# Tuning a nanobody against a DGC domain protein

A surface that mixes charged groups, nonpolar patches and exposed backbone poses a chemical problem: a binder must displace water from it while supplying partners for the polar groups it buries. Here that surface belongs to a DGC domain protein from Methanomicrobiales, and the binder is a nanobody. All structures and binding effects described here are computed, not measured.

Target sequence: MAFTVVACSGISSTGKLTAQTGTALLHRCGGQIEACVGARAAALEDAVRHADRILILDGCEDCCGMKKVRALGVEPDLHVVATACGIKKRGMDDPQYAEIECLAAAVRAAMGECRK

Starting nanobody: QVQLVESGGGLVQAGDSLRLSCAASGRTDSILIMAWFRQAPGKEREFVAAIDRLVGTTYYADSVRGRFTISKDNAKNTVNLRMNSLKSEDTAIYYCAAAPYYDRRALRSPDFYAYWGQGTQVTVSS

Structure prediction before any mutation:
Amino acid sequence: MAFTVVACSGISSTGKLTAQTGTALLHRCGGQIEACVGARAAALEDAVRHADRILILDGCEDCCGMKKVRALGVEPDLHVVATACGIKKRGMDDPQYAEIECLAAAVRAAMGECRK
Amino acid sequence: QVQLVESGGGLVQAGDSLRLSCAASGRTDSILIMAWFRQAPGKEREFVAAIDRLVGTTYYADSVRGRFTISKDNAKNTVNLRMNSLKSEDTAIYYCAAAPYYDRRALRSPDFYAYWGQGTQVTVSS
Repeated sequence: MAFTVVACSGISSTGKLTAQTGTALLHRCGGQIEACVGARAAALEDAVRHADRILILDGCEDCCGMKKVRALGVEPDLHVVATACGIKKRGMDDPQYAEIECLAAAVRAAMGECRK
Repeated sequence: QVQLVESGGGLVQAGDSLRLSCAASGRTDSILIMAWFRQAPGKEREFVAAIDRLVGTTYYADSVRGRFTISKDNAKNTVNLRMNSLKSEDTAIYYCAAAPYYDRRALRSPDFYAYWGQGTQVTVSS
């Protein structure tokens, strides 16, 4: 079973982080992750309704990805929040490589299946 | 790094209500899910209820649905369990637990939770 990642994708540092981390995970874990879609994307509803499993990747405690998916009446399978992983919101700064690696590691641990 | 302390247990009569509280301290920003489990003598620890600390979604075991209500107070980093219409089979040690992420399939398993309180006894007499 493969995951569709829904990334918060806001303009804040943690929002940008979810988008870049989602892309990195798609490249690295393509057998376990089949798609990454932004929470604000027009295609969000179609993506989540056709997904086998849904992972919500939120940047901060606003949880905009989780809120949008649940507003569609869909129960996600996993929810990971960057700030709960110790990553701090830094205004609109670009994500750092270390933050992407940290968040990617947290997502891999939650999935329990990414081997590479 | 995260400490959980339960309170509010005691001895009550069948049909009574009771409110349990769980206070979290330490790295509370690392908690997404807070839950209650219970363990009766001679039985395995079983899921009672859980709440998503950020979005507020609640989850219940079928045996308590409609009788128990889980709620949160993020300002105090506490989670409460209001237990109404108590029965003798609700007698157990009630444990608070916490996890750093949400997993729909693992939510009801004790093995999913990283942090645990010491437990508080609830005894319901006939």

Numbering is sequential along each chain and follows no antibody scheme. Initially, the binder's CDR1 touches target H79, CDR2 meets target E61, C63, R70 and V81, and CDR3 runs along target E75 to H79 and reaches A110. Mutations are always in the binder, and each design is compared with the parent sequence, the best one so far.

Design 1. Modeling suggests that, upon D29L/Y59D, the binder loses affinity. In CDR1, leucine only grazes target E61, T83 and A84, as aspartate did. In CDR2, Y59 brushes target R70 and E75, whereas D59 holds no steady contact. These small changes do not clearly explain the loss.

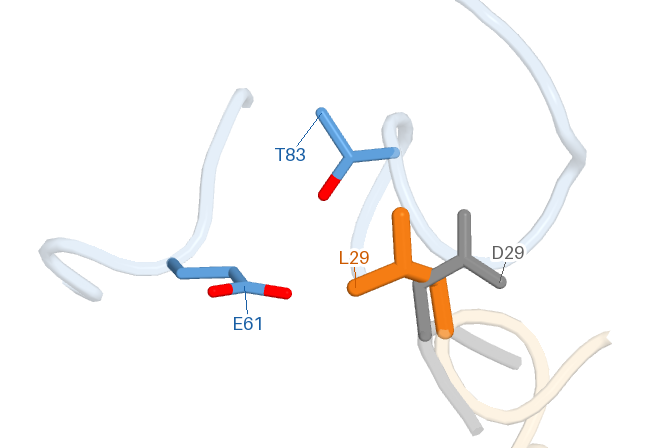
D29L near target E61 and T83, with the old side chain gray, the new one orange and target residues blue. Dashes in these pictures mark polar contacts in a single prediction; the text goes by what most predictions agree on, which may be fewer bonds.

Design 2. If Y101M is engineered into CDR3, the target is predicted to find the binder a much looser partner. Methionine still rests on target A110, and binder Y102 even adds a hydrogen bond to the backbone of target P76. The contacts leave the drop unexplained, though a rigid aromatic ring may fill this space better than a flexible chain.

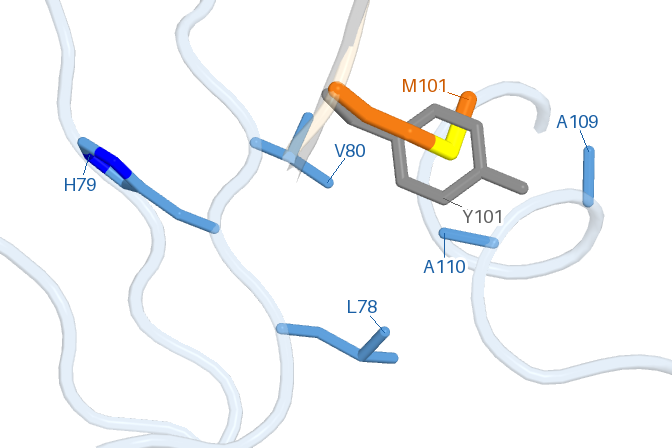
Y101M beside target L78, H79, V80, A109 and A110.

Design 3. If D29N/P100I is tested, it is expected to come out behind the parent sequence. N29 keeps the same faint contacts as aspartate, while CDR3 position 100 loses its light touch on target A84. Proline restricts the backbone and may help shape the loop, but its effect cannot be separated from that of D29N.

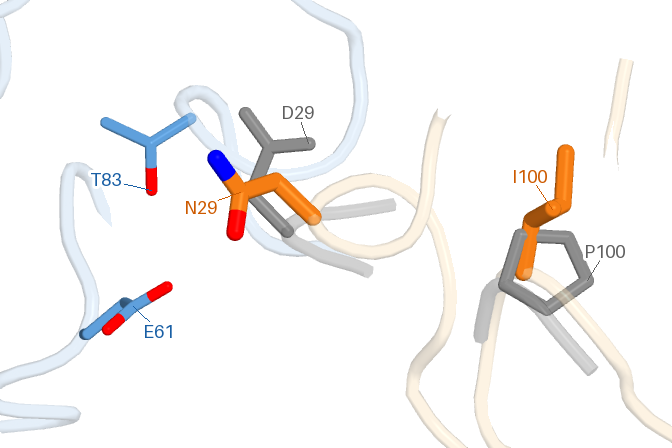
D29N/P100I with target E61 and T83.

Design 4. The S30D/Y101T variant will, by prediction, lose a great deal of affinity. In the parent sequence, S30 of CDR1 skims target A84 and Y101 lies against A110. The variant cannot be placed reliably on the target, so its contacts are unknown. Removing the ring is a plausible cause given design 2, although the added charge may contribute.

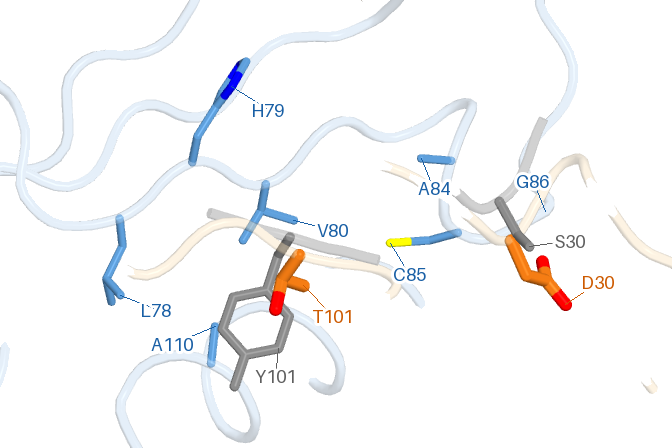
S30D/Y101T with target L78, H79, V80, A84, C85, G86 and A110.

Design 5. The D52N/V55M variant gains predicted affinity. Both positions lie in CDR2, where N52 touches target H79 as lightly as D52 did. Valine reaches only target C63, but the longer methionine extends to M66 and K67 on the adjacent helix. That wider nonpolar contact may outweigh the loss of binder T57's hydrogen bond and packing with target R70, and of Y102's packing on target D77. Removing the charge at position 52 could also help. Both mutations enter the parent sequence.

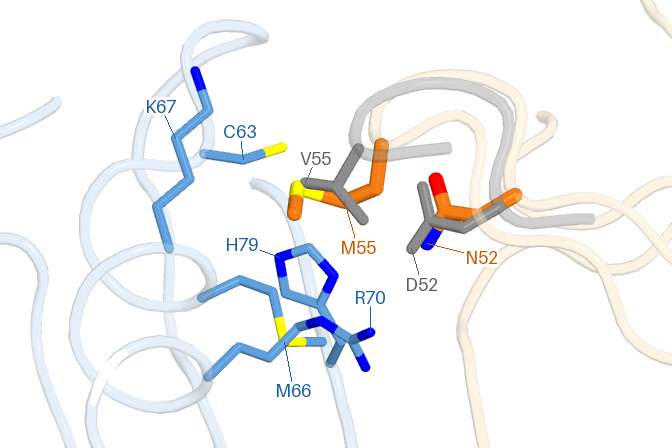
D52N/V55M among target C63, M66, K67, R70 and H79.

Design 6. Modeling suggests that, upon R104Y in CDR3, the binder loses much of its affinity. Tyrosine preserves the packing on target E75 and D77 and the backbone hydrogen bond with D77. It cannot make the salt bridge that arginine forms with D77 in the parent sequence, so this acidic loop probably favors a positive charge.

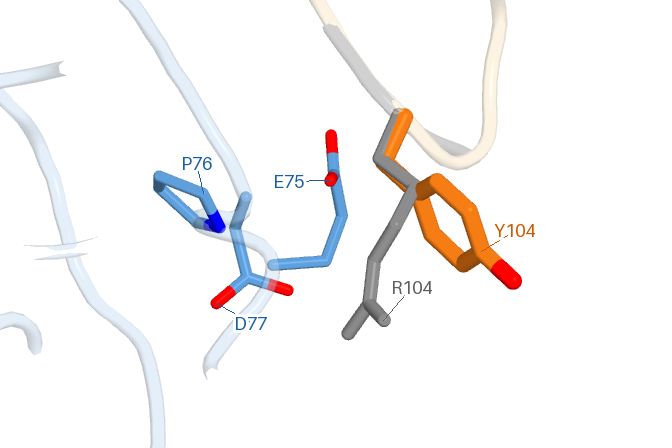
R104Y against target E75, P76 and D77.

Design 7. With L54H/T57W engineered into CDR2, the target should find the modeled binder a far looser partner. Histidine keeps leucine's contacts with target E61, C63 and V81, but brings polar atoms to a partly nonpolar patch. T57 only brushes target R70, whereas tryptophan presses on R70 and M66. Target M66 also loses binder M55 and gains Y102. Either polarity or crowding could be responsible.

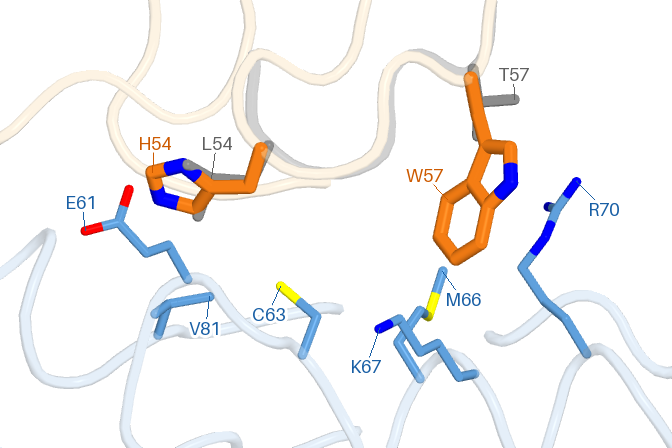
L54H/T57W with target E61, C63, M66, K67, R70 and V81.

Design 8. If D103I/R105T is tested in CDR3, it is predicted to fall behind the parent sequence. Isoleucine extends aspartate's contact with target L78 to A110, E113 and C114. Threonine removes a positive charge near the target's R53 and just reaches C114. Both changes look helpful, so the contacts do not account for the result.

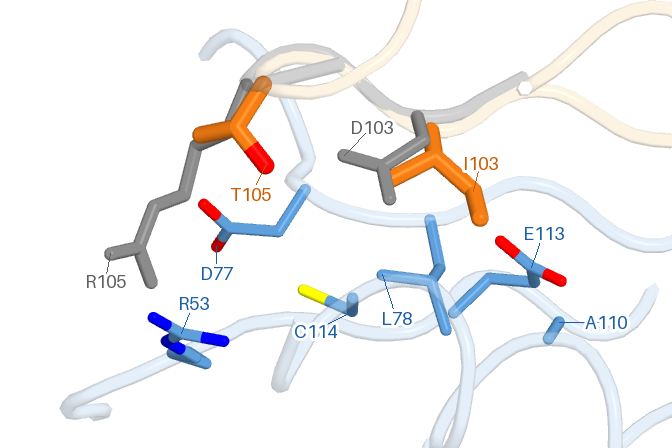
D103I/R105T near target R53, D77, L78, A110, E113 and C114.

Design 9. The R104H variant is expected to lose affinity heavily. Like tyrosine, histidine retains the packing on target E75 and D77 and the backbone hydrogen bond, but loses the salt bridge. Binder R105 pairs with D77 instead, apparently without compensating. Histidine is shorter than arginine and mostly uncharged at neutral pH, so both replacements point to a need for a long, positive side chain here.

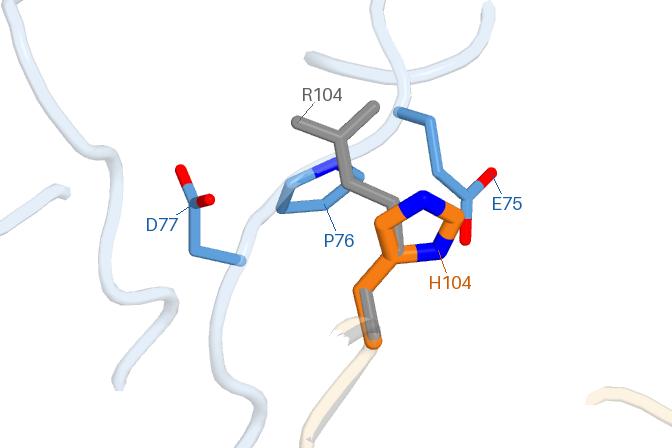
R104H against target E75, P76 and D77.

Design 10. The S30L/Y102V variant loses much of its predicted affinity. L30 skims target C85 and G86 as well as A84. V102 keeps the packing and backbone hydrogen bond with target H79, but has no hydroxyl to bond with E75. New hydrogen bonds from binder N52 to target H79 and from R104 to the target P76 backbone do not make up the difference. Losing tyrosine is the likelier cause, though it is not tested alone.

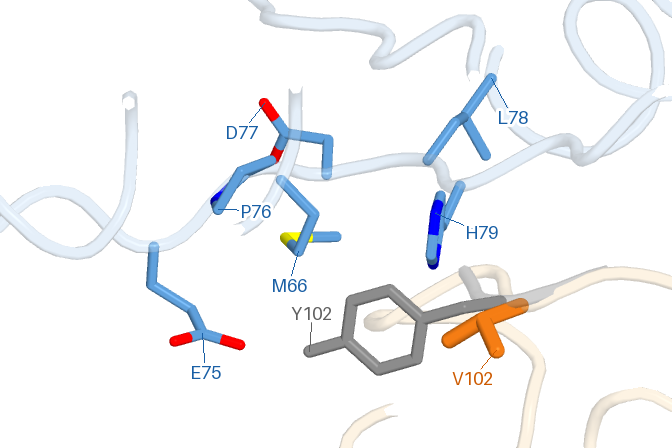
Y102V with target M66 and E75 through H79.

Design 11. Modeling suggests that, upon L32I in CDR1, the binder gains affinity. Leucine lies on target H79 and V81, while isoleucine lies on V81 and A84. Elsewhere, binder Y102 gains contact with target M66, and R105 forms a salt bridge with target D77. The two side chains are isomers, so the benefit probably comes from shape, with branching nearer the backbone suiting this nonpolar spot. L32I joins the parent sequence.

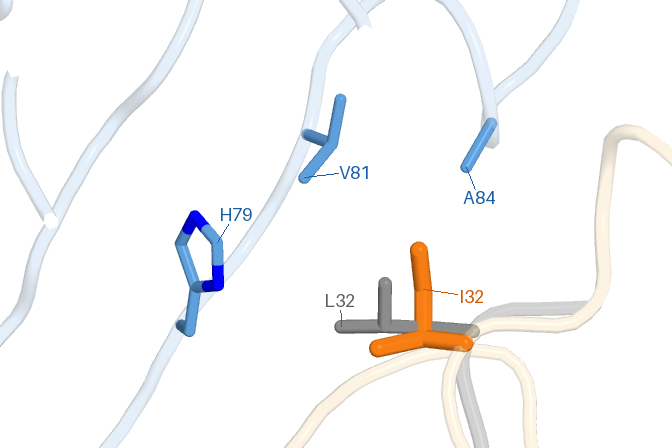
L32I beside target H79, V81 and A84.

Design 12. If L54F/M55P is engineered into the binder, the target is predicted to find it a much looser partner. Phenylalanine contacts target E61 and C63 as leucine does. Proline gives up methionine's hold on target C63, M66 and K67 and rests on R70, while binder Y102 also leaves M66. Binder T57 and Y59 gain hydrogen bonds to target R70 and E75, respectively. These may be poor compensation for uncovering the helix, though the larger ring at position 54 could also hurt.

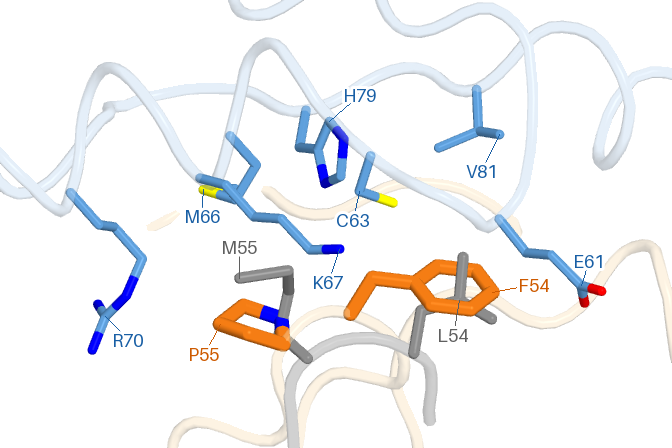
L54F/M55P with target E61, C63, M66, K67, R70, H79 and V81.

Design 13. If D111E is tested, it is expected to come out about level with the parent sequence. Neither acid at this CDR3 position contacts the target steadily. The salt bridge from binder R105 to target D77 disappears, suggesting that it contributes little. The parent sequence keeps D111.

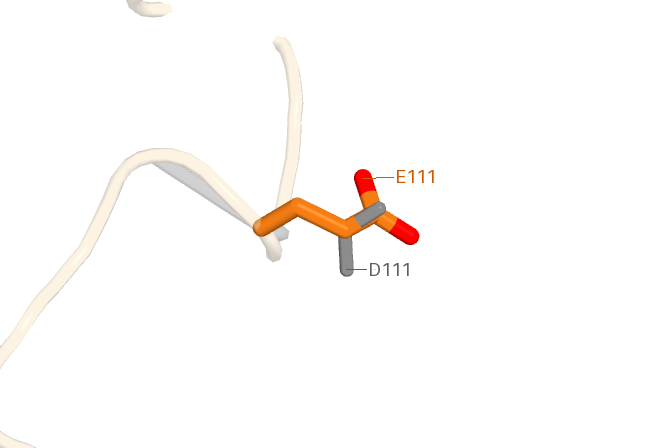
D111E, with no target residue close enough to be drawn.

Design 14. The R53I/Y102I variant will, by prediction, suffer a large loss of affinity. In the parent sequence, the binder's R53 in CDR2 forms a salt bridge with target E61. Y102 packs against target M66, L78 and H79, and hydrogen-bonds to E75 and the H79 backbone. No trustworthy bound arrangement emerges for the variant. Isoleucine can replace neither the charge nor the hydroxyl, so either mutation could be responsible.

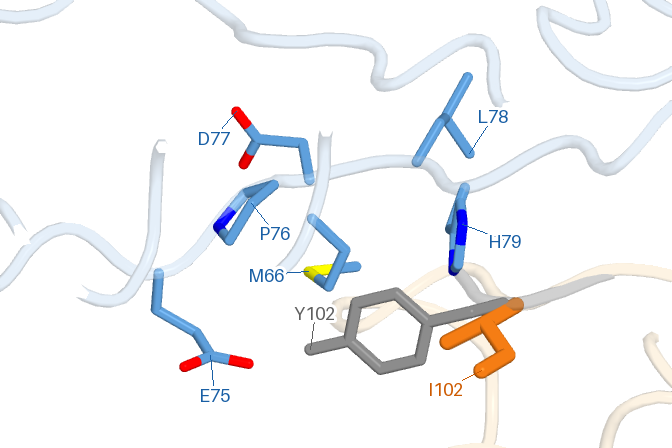
Y102I with target M66 and E75 through H79.

Design 15. The L54R/D103T variant loses predicted affinity by a wide margin. Beforehand, L54 sits on target E61 and C63, and D103 on target L78. Afterward, the binder's placement is too uncertain to assign contacts. Arginine might seem to suit E61, but it is long and costly to bury. Like every other change at positions 54 and 103, these come paired, so the cause remains open.

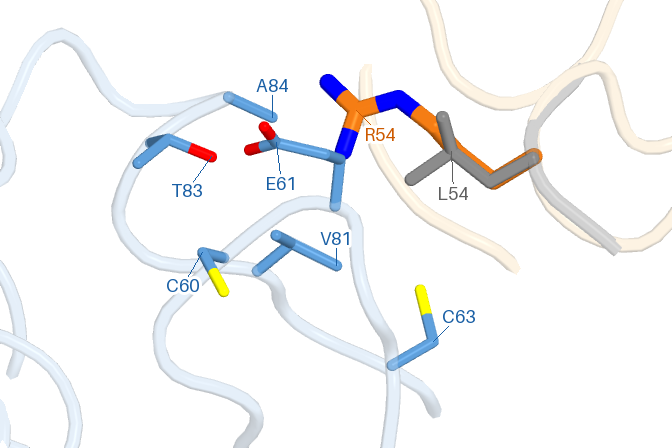
L54R near target C60, E61, C63, V81, T83 and A84.

Design 16. Modeling suggests that, upon T57D/Y59R, the binder gains affinity. Threonine only grazes target R70, whereas aspartate forms a salt bridge with it. Position 59 goes from brushing target E75 to having no steady contact. The new charge pair is the most plausible explanation, although neither mutation is tested alone. Both are kept.

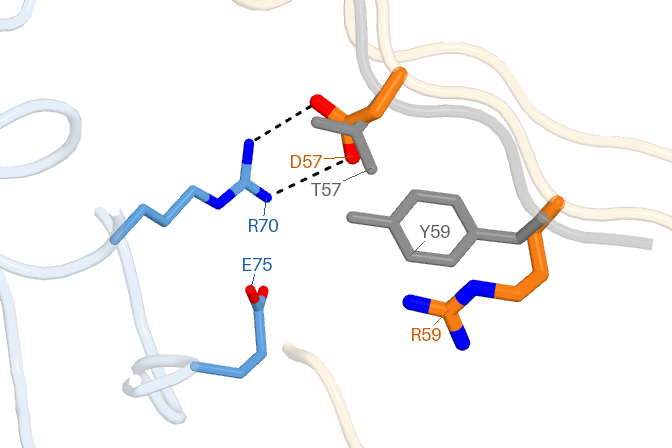
T57D/Y59R near target R70 and E75.

Design 16 is the best overall. It carries L32I/D52N/V55M/T57D/Y59R and is predicted to bind far better than the starting nanobody, with a confidently modeled interface.

Final nanobody: QVQLVESGGGLVQAGDSLRLSCAASGRTDSIIIMAWFRQAPGKEREFVAAINRLMGDTRYADSVRGRFTISKDNAKNTVNLRMNSLKSEDTAIYYCAAAPYYDRRALRSPDFYAYWGQGTQVTVSS

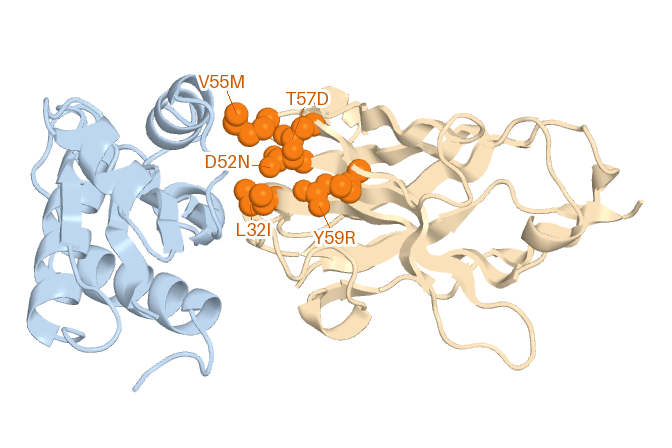
The final complex, with the target pale blue, the binder pale orange and side chains that differ from the start as orange spheres.

For this target, the predictions favor a CDR3 that forms backbone hydrogen bonds with target D77 and H79 and carries particular side chains. The clearest preferences are for R104, pairing with target D77, and Y101, against target L78 and A110. Paired mutations also support Y102, whose ring meets target M66 and H79 while its hydroxyl reaches E75.

In the other loops, the predictions favor fitted nonpolar side chains flanked by complementary charges. Isoleucine at position 32 suits target V81 and A84, as a single mutation shows. Less directly supported are leucine at 54 on target E61, C63 and V81, methionine at 55 across target C63, M66 and R70, arginine at 53 facing target E61, and aspartate at 57 facing target R70.

The models argue against removing the charge at 104, replacing the tyrosines at 101 and 102, or putting rings or a charge at 54. They also warn against judging a mutation by added contacts alone, since several designs gain contacts while losing predicted affinity.